Biochemist: The target is a MarR family protein from Chloroflexota: MAEWSLFTNHANVLLAITRNPDIRLRELAAEVGISERAVKRIVADLERAGYLQRERHGRRNHYQINTEAAVATPIARGVHLGALITALLPMIAQSI

The starting minibinder is: SEEEKEVYRLLIELIKGQKAIHLDRTYRKIDKLDPSDKKERRRLLRLAAKIDNVTTKFINYFKSELKRLEQ

Computed backbone of the complex, before any changes:
């Protein structure tokens, strides 16, 4: 049924983490609608790109979004990740 | 907040582009269908309507926020 999504899985994972920085991998997988393995891969991609950092708190991660990261797209000149996320969250919250 | 206004202008442009790309791809699939495949044609038409509806809602929201900030 979810044959089309406006945002990629990477974007949806990032937005879900923004909403709950203590989210567990199982919860994140359920929210985005993909496997835990796919989530682990995406989180690693996002960390490698500099969009988030993980901190180990016991047996789970706490995530910190790098709001000052420059968005890597030709038309996003002068736009930082934090401003983009802030603009998108109200529309994404409605779809939950 | 000149960054906020620029973000909304950027998002409008991005979503318009995505709308155009996804609608074009969907209608090309419809054009290539065997005329007897009415179920798949109906499915793709519903998909096109969903793309249009979702992208229009985002664009309208961003336009409204941009207008508010320009006042």
């Amino acid at each position: 049924m979810a044959e089309w999504s406006l945002f990629t899985n990477h974007a949806n994972v990032l937005l879900a983490i923004t909403r709950n920085p203590d989210i567990r991998l199982r919860e994140l997988a359920a929210e985005v609608g993909i496997s835990e393995r796919a989530v682990k891969r995406i989180v690693a991609d996002l960390e490698r790109a500099g969009y988030l950092q993980r901190e180990r708190h016991g047996r789970r991660n706490h995530y910190q979004i790098n709001t000052e990261a420059a968005v890597a797209t030709p038309i996003a000149r002068g736009v930082h990740l934090g401003a983009l996320i802030t603009a998108l969250l109200p529309m994404i919250a409605q779809s939950i | 907040s000149e960054e906020e206004k620029e973000v909304y202008r950027l998002l409008i442009e991005l979503i318009k582009g995505q709308k155009a790309i996804h609608l074009d791809r969907t209608y090309r699939k419809i054009d290539k269908l065997d005329p007897s495949d009415k179920k798949e044609r109906r499915r793709l038409l519903r998909l096109a309507a969903k793309i249009d509806n979702v992208t229009t809602k985002f664009i309208n929201y961003f336009k409204s926020e941009l207008k508010r900030l320009e006042q």

Where do they meet?

Structural biologist: The binder's two helices cover the target's N-terminal loop around W4 and L6, its loop from I75 to H80, and a helical face including A83, L84, A87, L88 and M91. Every structure and binding outcome here comes from computation, not measurement.

Biochemist: Explain what I51A/V54K does to binding.

Structural biologist: It impairs predicted binding. Both residues, on the binder's second helix, originally rest against target W4, and the mutant has no reliable pose. Shrinking one and charging the other probably removes the indole's nonpolar support, though their effects can't be separated.

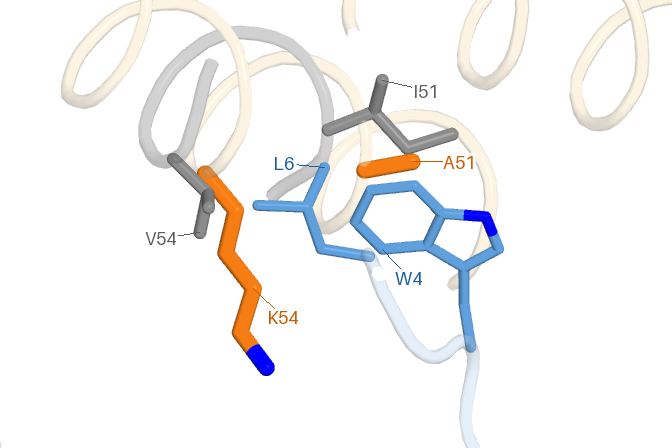
I51A/V54K near target W4 and L6, with old side chains gray, new ones orange and target residues blue. Each close-up shows one of several predicted models, with close polar atoms joined by dashes; some don't hold up in repeat predictions, and the text doesn't count them.

Biochemist: Is L14I a better binder than the starting design?

Structural biologist: No, they're predicted to be on par. Leucine on the first helix touches target I75, while isoleucine makes no consistent contact, suggesting that this interaction is dispensable. L14 stays.

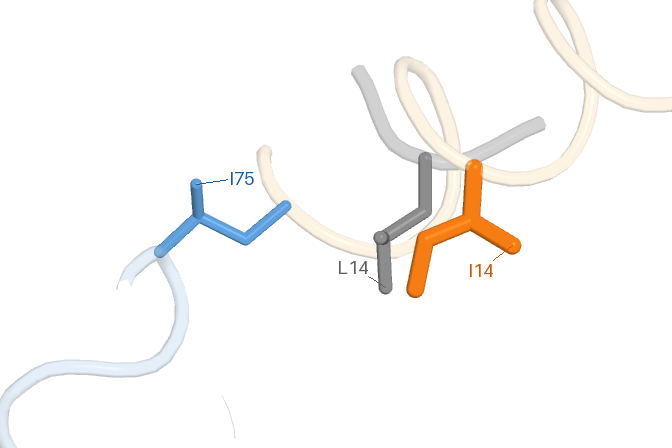
L14I beside target I75.

Biochemist: Would L11S make the binder better?

Structural biologist: Probably not; it looks worse in the prediction. Binder L11 nestles against target L84 and L88, and with serine the complex can't be placed confidently. A small polar group presumably leaves those leucines poorly covered.

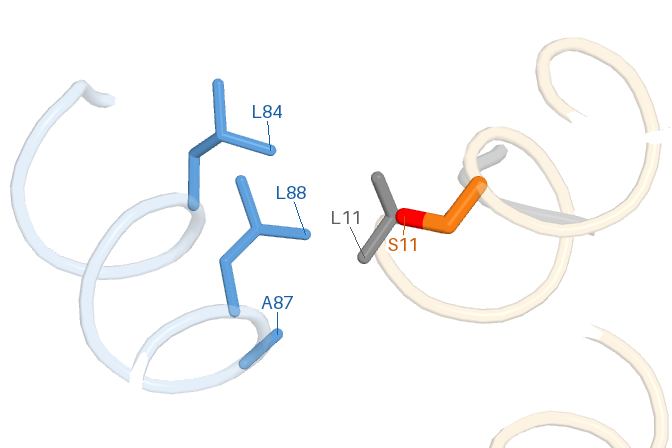
L11S with target L84, A87 and L88.

Biochemist: Suppose L14R were introduced. What would happen?

Structural biologist: Predicted binding would weaken, with no dependable pose. Since isoleucine gives up the target I75 contact harmlessly, the likelier problem is a long, charged side chain in nonpolar surroundings.

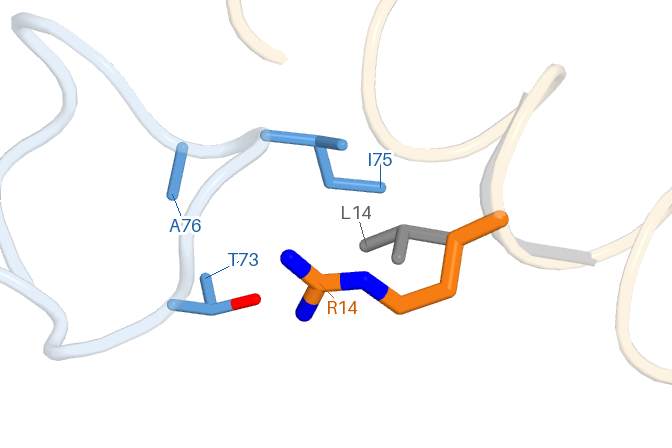
L14R laid onto the earlier design's pose, near target T73, I75 and A76.

Biochemist: How does E3N/L10W change affinity?

Structural biologist: The model says it lowers it. Binder E3 hydrogen-bonds to target H80, including its backbone, and binder L10 lies against target I75 and A76. The mutant's placement is uncertain. Asparagine may fall short, or tryptophan may crowd the loop.

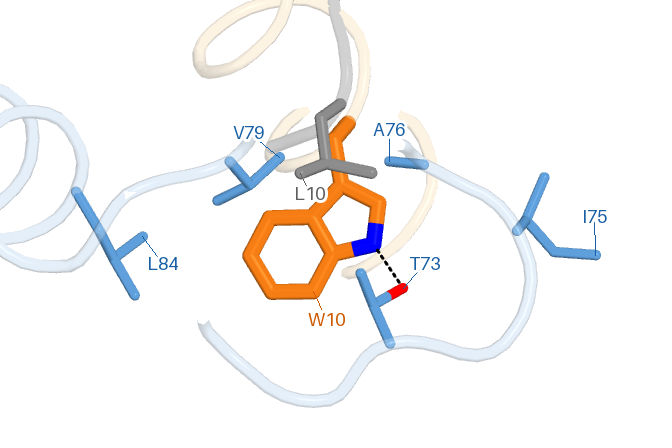
L10W near target I75, A76, V79 and L84.

Biochemist: Explain what E3K/F58I does.

Structural biologist: It impairs computed binding, leaving no trustworthy pose. Lysine reverses the charge facing target H80, while isoleucine removes a second-helix ring that spans target L6, F7, M91 and I92. Either could be responsible.

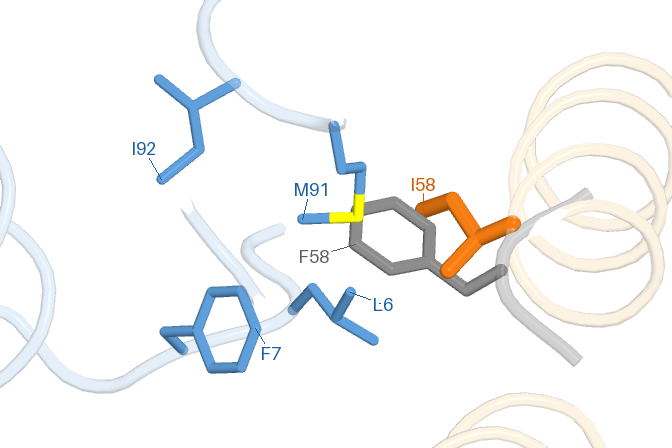
F58I among target L6, F7, M91 and I92.

Biochemist: Does E6Q/Q18R outdo the starting design?

Structural biologist: Yes, it's the better predicted binder and becomes the current lead. On the first helix, Q18 only grazes target L6, whereas arginine hydrogen-bonds to that backbone and lies along L6 and F7. Binder Q6 brushes the target's I75 loop, where glutamate had no stable contact. Binder I15 also gains target F7, and binder T55 gains target W4. Arginine's reach is a plausible explanation, but neither substitution appears alone.

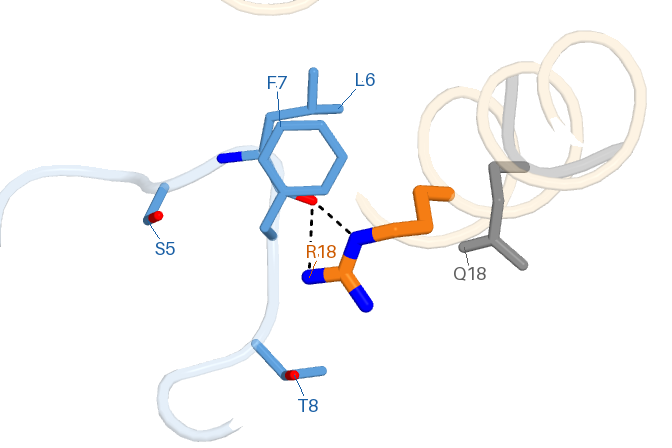
Q18R beside target S5, L6, F7 and T8.

Biochemist: Would L11I improve on that?

Structural biologist: Probably not; predicted binding looks unchanged. Isoleucine covers target L84 and L88 much as leucine does, and contacts with the target's N-terminal loop are both gained and lost. The current lead keeps L11.

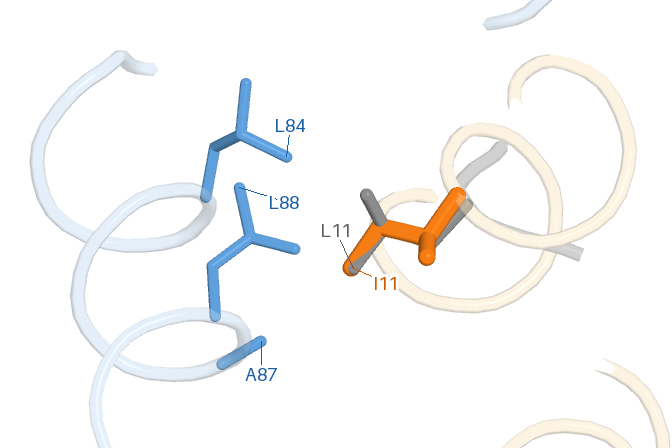
L11I with target L84, A87 and L88.

Biochemist: Suppose we take L11M/R18S.

Structural biologist: Binding would be expected to weaken sharply, and no convincing pose emerges. Serine probably can't replace arginine's hold on target L6 and F7, and flexible methionine may fit target L84 and L88 less well. Their shares are unknown.

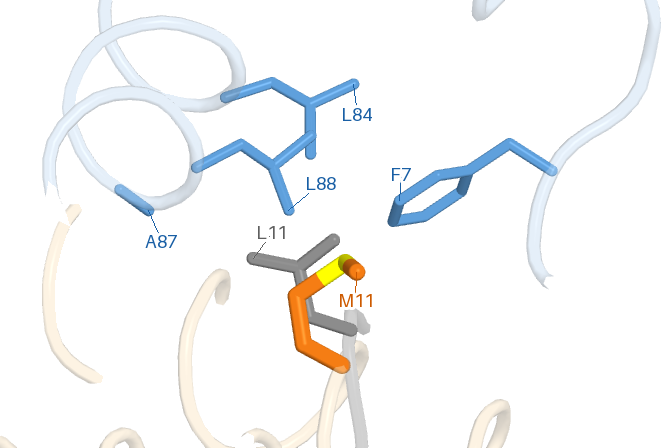
L11M near target F7, L84, A87 and L88.

Biochemist: How does E3Y/L47Y change affinity?

Structural biologist: It lowers predicted affinity greatly. Bulky rings replace the glutamate bonded to target H80 and the second-helix leucine touching target W4. With the pose unresolved, crowding at either end is only a guess.

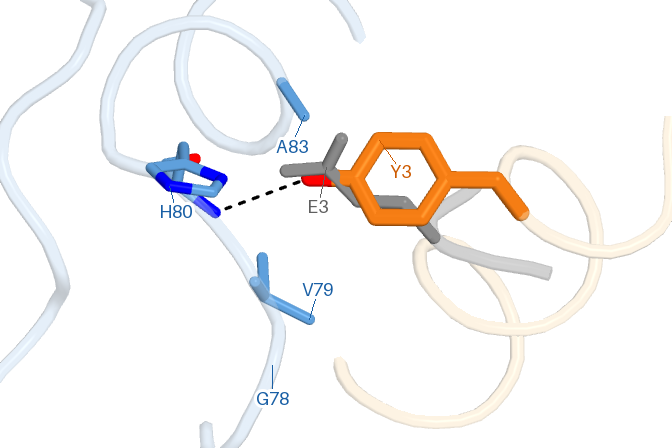
E3Y near target G78, V79, H80 and A83.

Biochemist: Explain what R9F/K57R does.

Structural biologist: It enhances modelled binding, and both substitutions join the current lead. Binder R9 has no lasting contact, but phenylalanine settles against target I75, a suitably nonpolar partner. Position 57 merely skims target M91 with either residue. Binder Q6 also engages target A76 and the R77 backbone, although binder L10 loses A76 and binder H22 loses its bond to target W4. Better coverage of the I75 loop may explain the pair's gain.

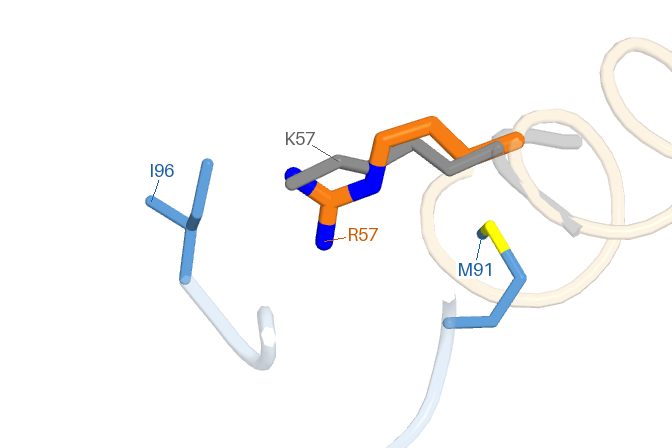
K57R near target M91 and I96.

Biochemist: Is L47M/F58Y better than the current lead?

Structural biologist: No, it's predicted to be poorer. Methionine gives up leucine's contact with target W4 and hardly reaches target A2. Tyrosine keeps phenylalanine's partners, target L6, F7 and M91. That points toward position 47 without proving it.

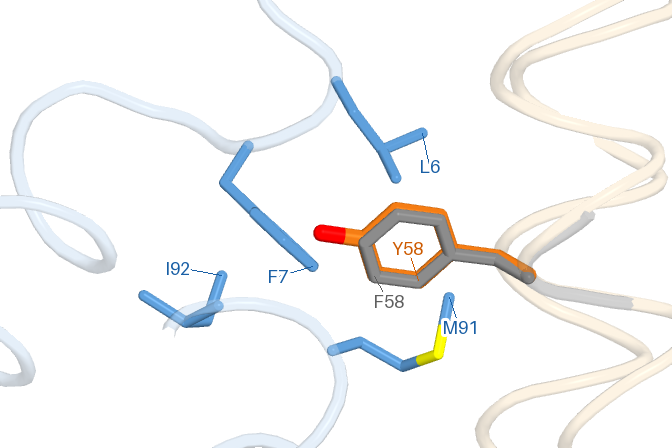
F58Y among target L6, F7, M91 and I92.

Biochemist: Would E3D make the binder better?

Structural biologist: Probably not; it looks far worse in the model. Aspartate keeps the charge but loses the hydrogen bonds to target H80 and the contacts with V79 and A83. Binder Q6 and F9 also release that loop. Being one methylene shorter apparently matters, so charge alone isn't enough.

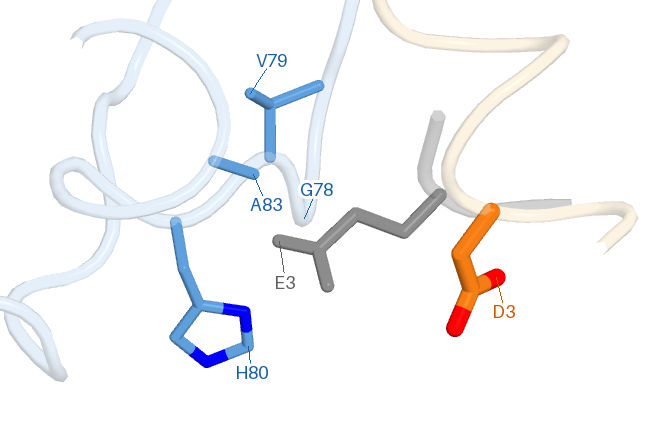
E3D near target G78, V79, H80 and A83.

Biochemist: Suppose F62N were introduced.

Structural biologist: Predicted binding would improve, so N62 enters the current lead. This second-helix phenylalanine leans on target M91, which asparagine scarcely touches. Elsewhere, binder H22 bonds to the target's S5 backbone, binder L47 shifts from target W4 to target E3, and binder F58 loses target F7. These contacts don't clearly explain the gain.

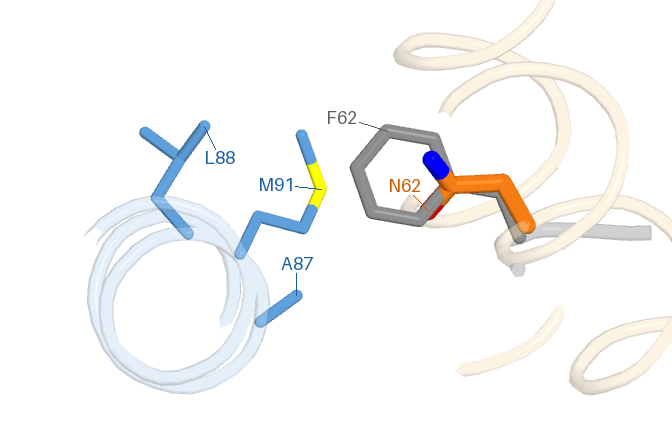
F62N near target A87, L88 and M91.

Biochemist: How does V7W/K29H change affinity?

Structural biologist: It lowers computed affinity substantially, and the pose becomes unreliable. Binder V7 sits among target V79, A83 and L84, where tryptophan probably lacks room. Binder K29 only brushes target E3, but removing its charge could contribute.

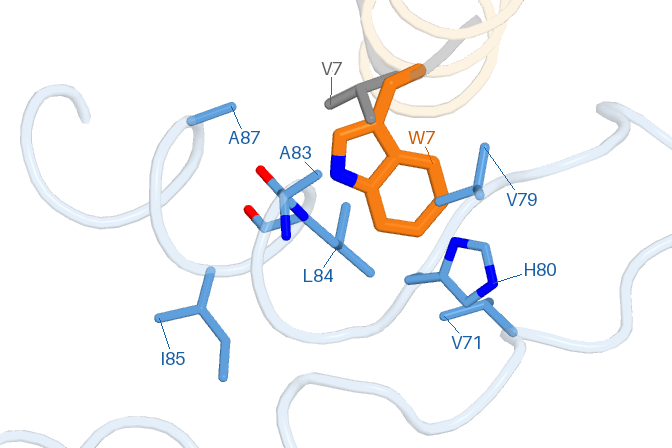
V7W laid onto the earlier design's pose, near target V79, H80, A83 and L84.

Biochemist: Explain what L11I does to the current lead.

Structural biologist: Here it enhances predicted binding and is kept. Isoleucine retains target L84 and L88 and adds A87 and M91, while binder L10 gains L84 and binder R18 stops resting on target L6. The same substitution was neutral earlier, so its value seems to depend on the intervening changes, perhaps the removal of bulky F62 near target M91.

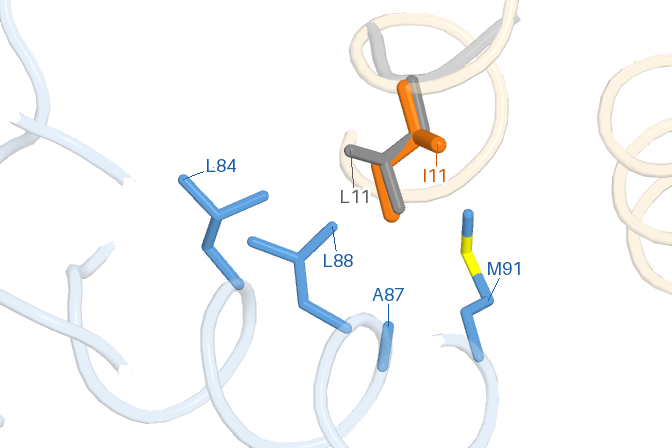
L11I with target L84, A87, L88 and M91.

Biochemist: Is E3Y/R43Y the better binder?

Structural biologist: No, it's predicted to be much poorer. Tyrosine at binder position 3 preserves the contacts with target V79, H80 and A83. On the second helix, however, Y43 loses arginine's salt bridge to target E3, and binder V7 and L10 slip off target L84. The lost charge pair may matter, though neither substitution is isolated.

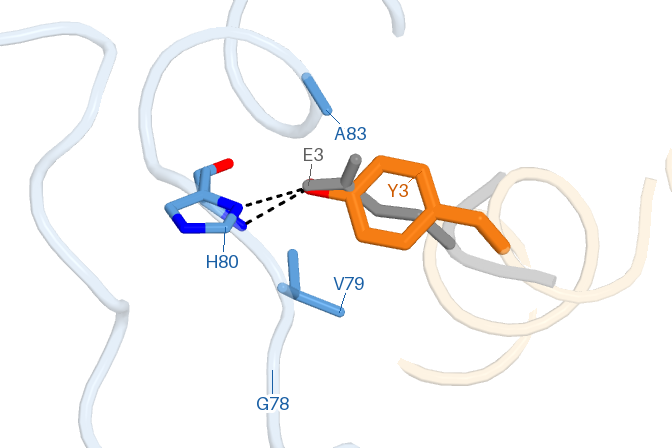
E3Y near target G78, V79, H80 and A83.

Biochemist: Would F58Y/E65K make the binder better?

Structural biologist: Probably, yes, according to the prediction, and both are kept. Tyrosine holds target L6 and M91 and trades S95 for I96, while binder I11 loses target A87 and M91. Neither residue at binder position 65 steadily touches the target, although the charge reversal could act indirectly. F58Y also appeared in a poorer mutant, with L47M, so it can't simply take the credit.

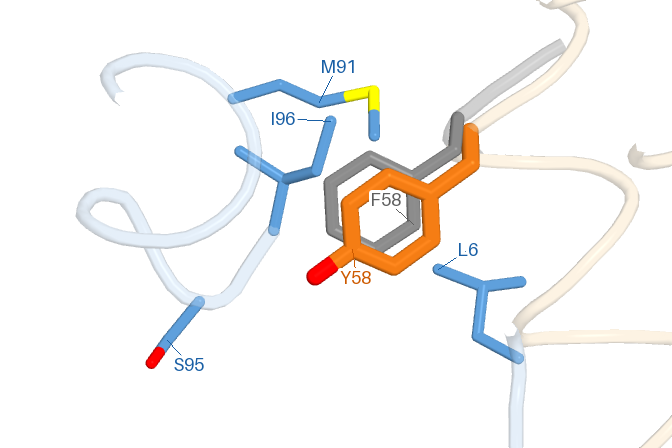
F58Y near target L6, M91, S95 and I96.

Biochemist: Which design is best overall?

Structural biologist: That last mutant, carrying E6Q/R9F/L11I/Q18R/K57R/F58Y/F62N/E65K. It has a confidently modelled interface and is predicted to bind far better than the start: SEEEKQVYFLIIELIKGRKAIHLDRTYRKIDKLDPSDKKERRRLLRLAAKIDNVTTRYINYNKSKLKRLEQ

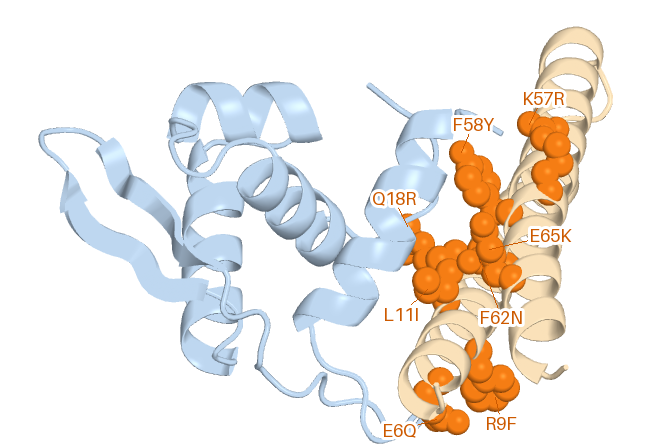
The final complex, with the target pale blue, the binder pale orange and side chains that differ from the start as orange spheres.

Biochemist: What does this target want from a binder?

Structural biologist: The predictions favor a nonpolar center with polar anchors around it. On the binder, that means compact V7 and isoleucine or leucine at 11 against the target's L84 helix, L10 and F9 against target I75, and an aromatic ring at 58 between target L6 and M91. Binder I51 and V54 supply nonpolar support for target W4.

For anchors, they favor binder E3 reaching target H80, binder Q6 and R18 bonding to the target's loop backbones, and binder K29 and R43 pairing with target E3. Much of that evidence comes from paired substitutions. The clearest things to avoid are aspartate at binder position 3, serine at 11 and arginine at 14, with large rings at 3, 7 and 10 also suspect. More contact isn't always favored, since asparagine at 62 does better than phenylalanine.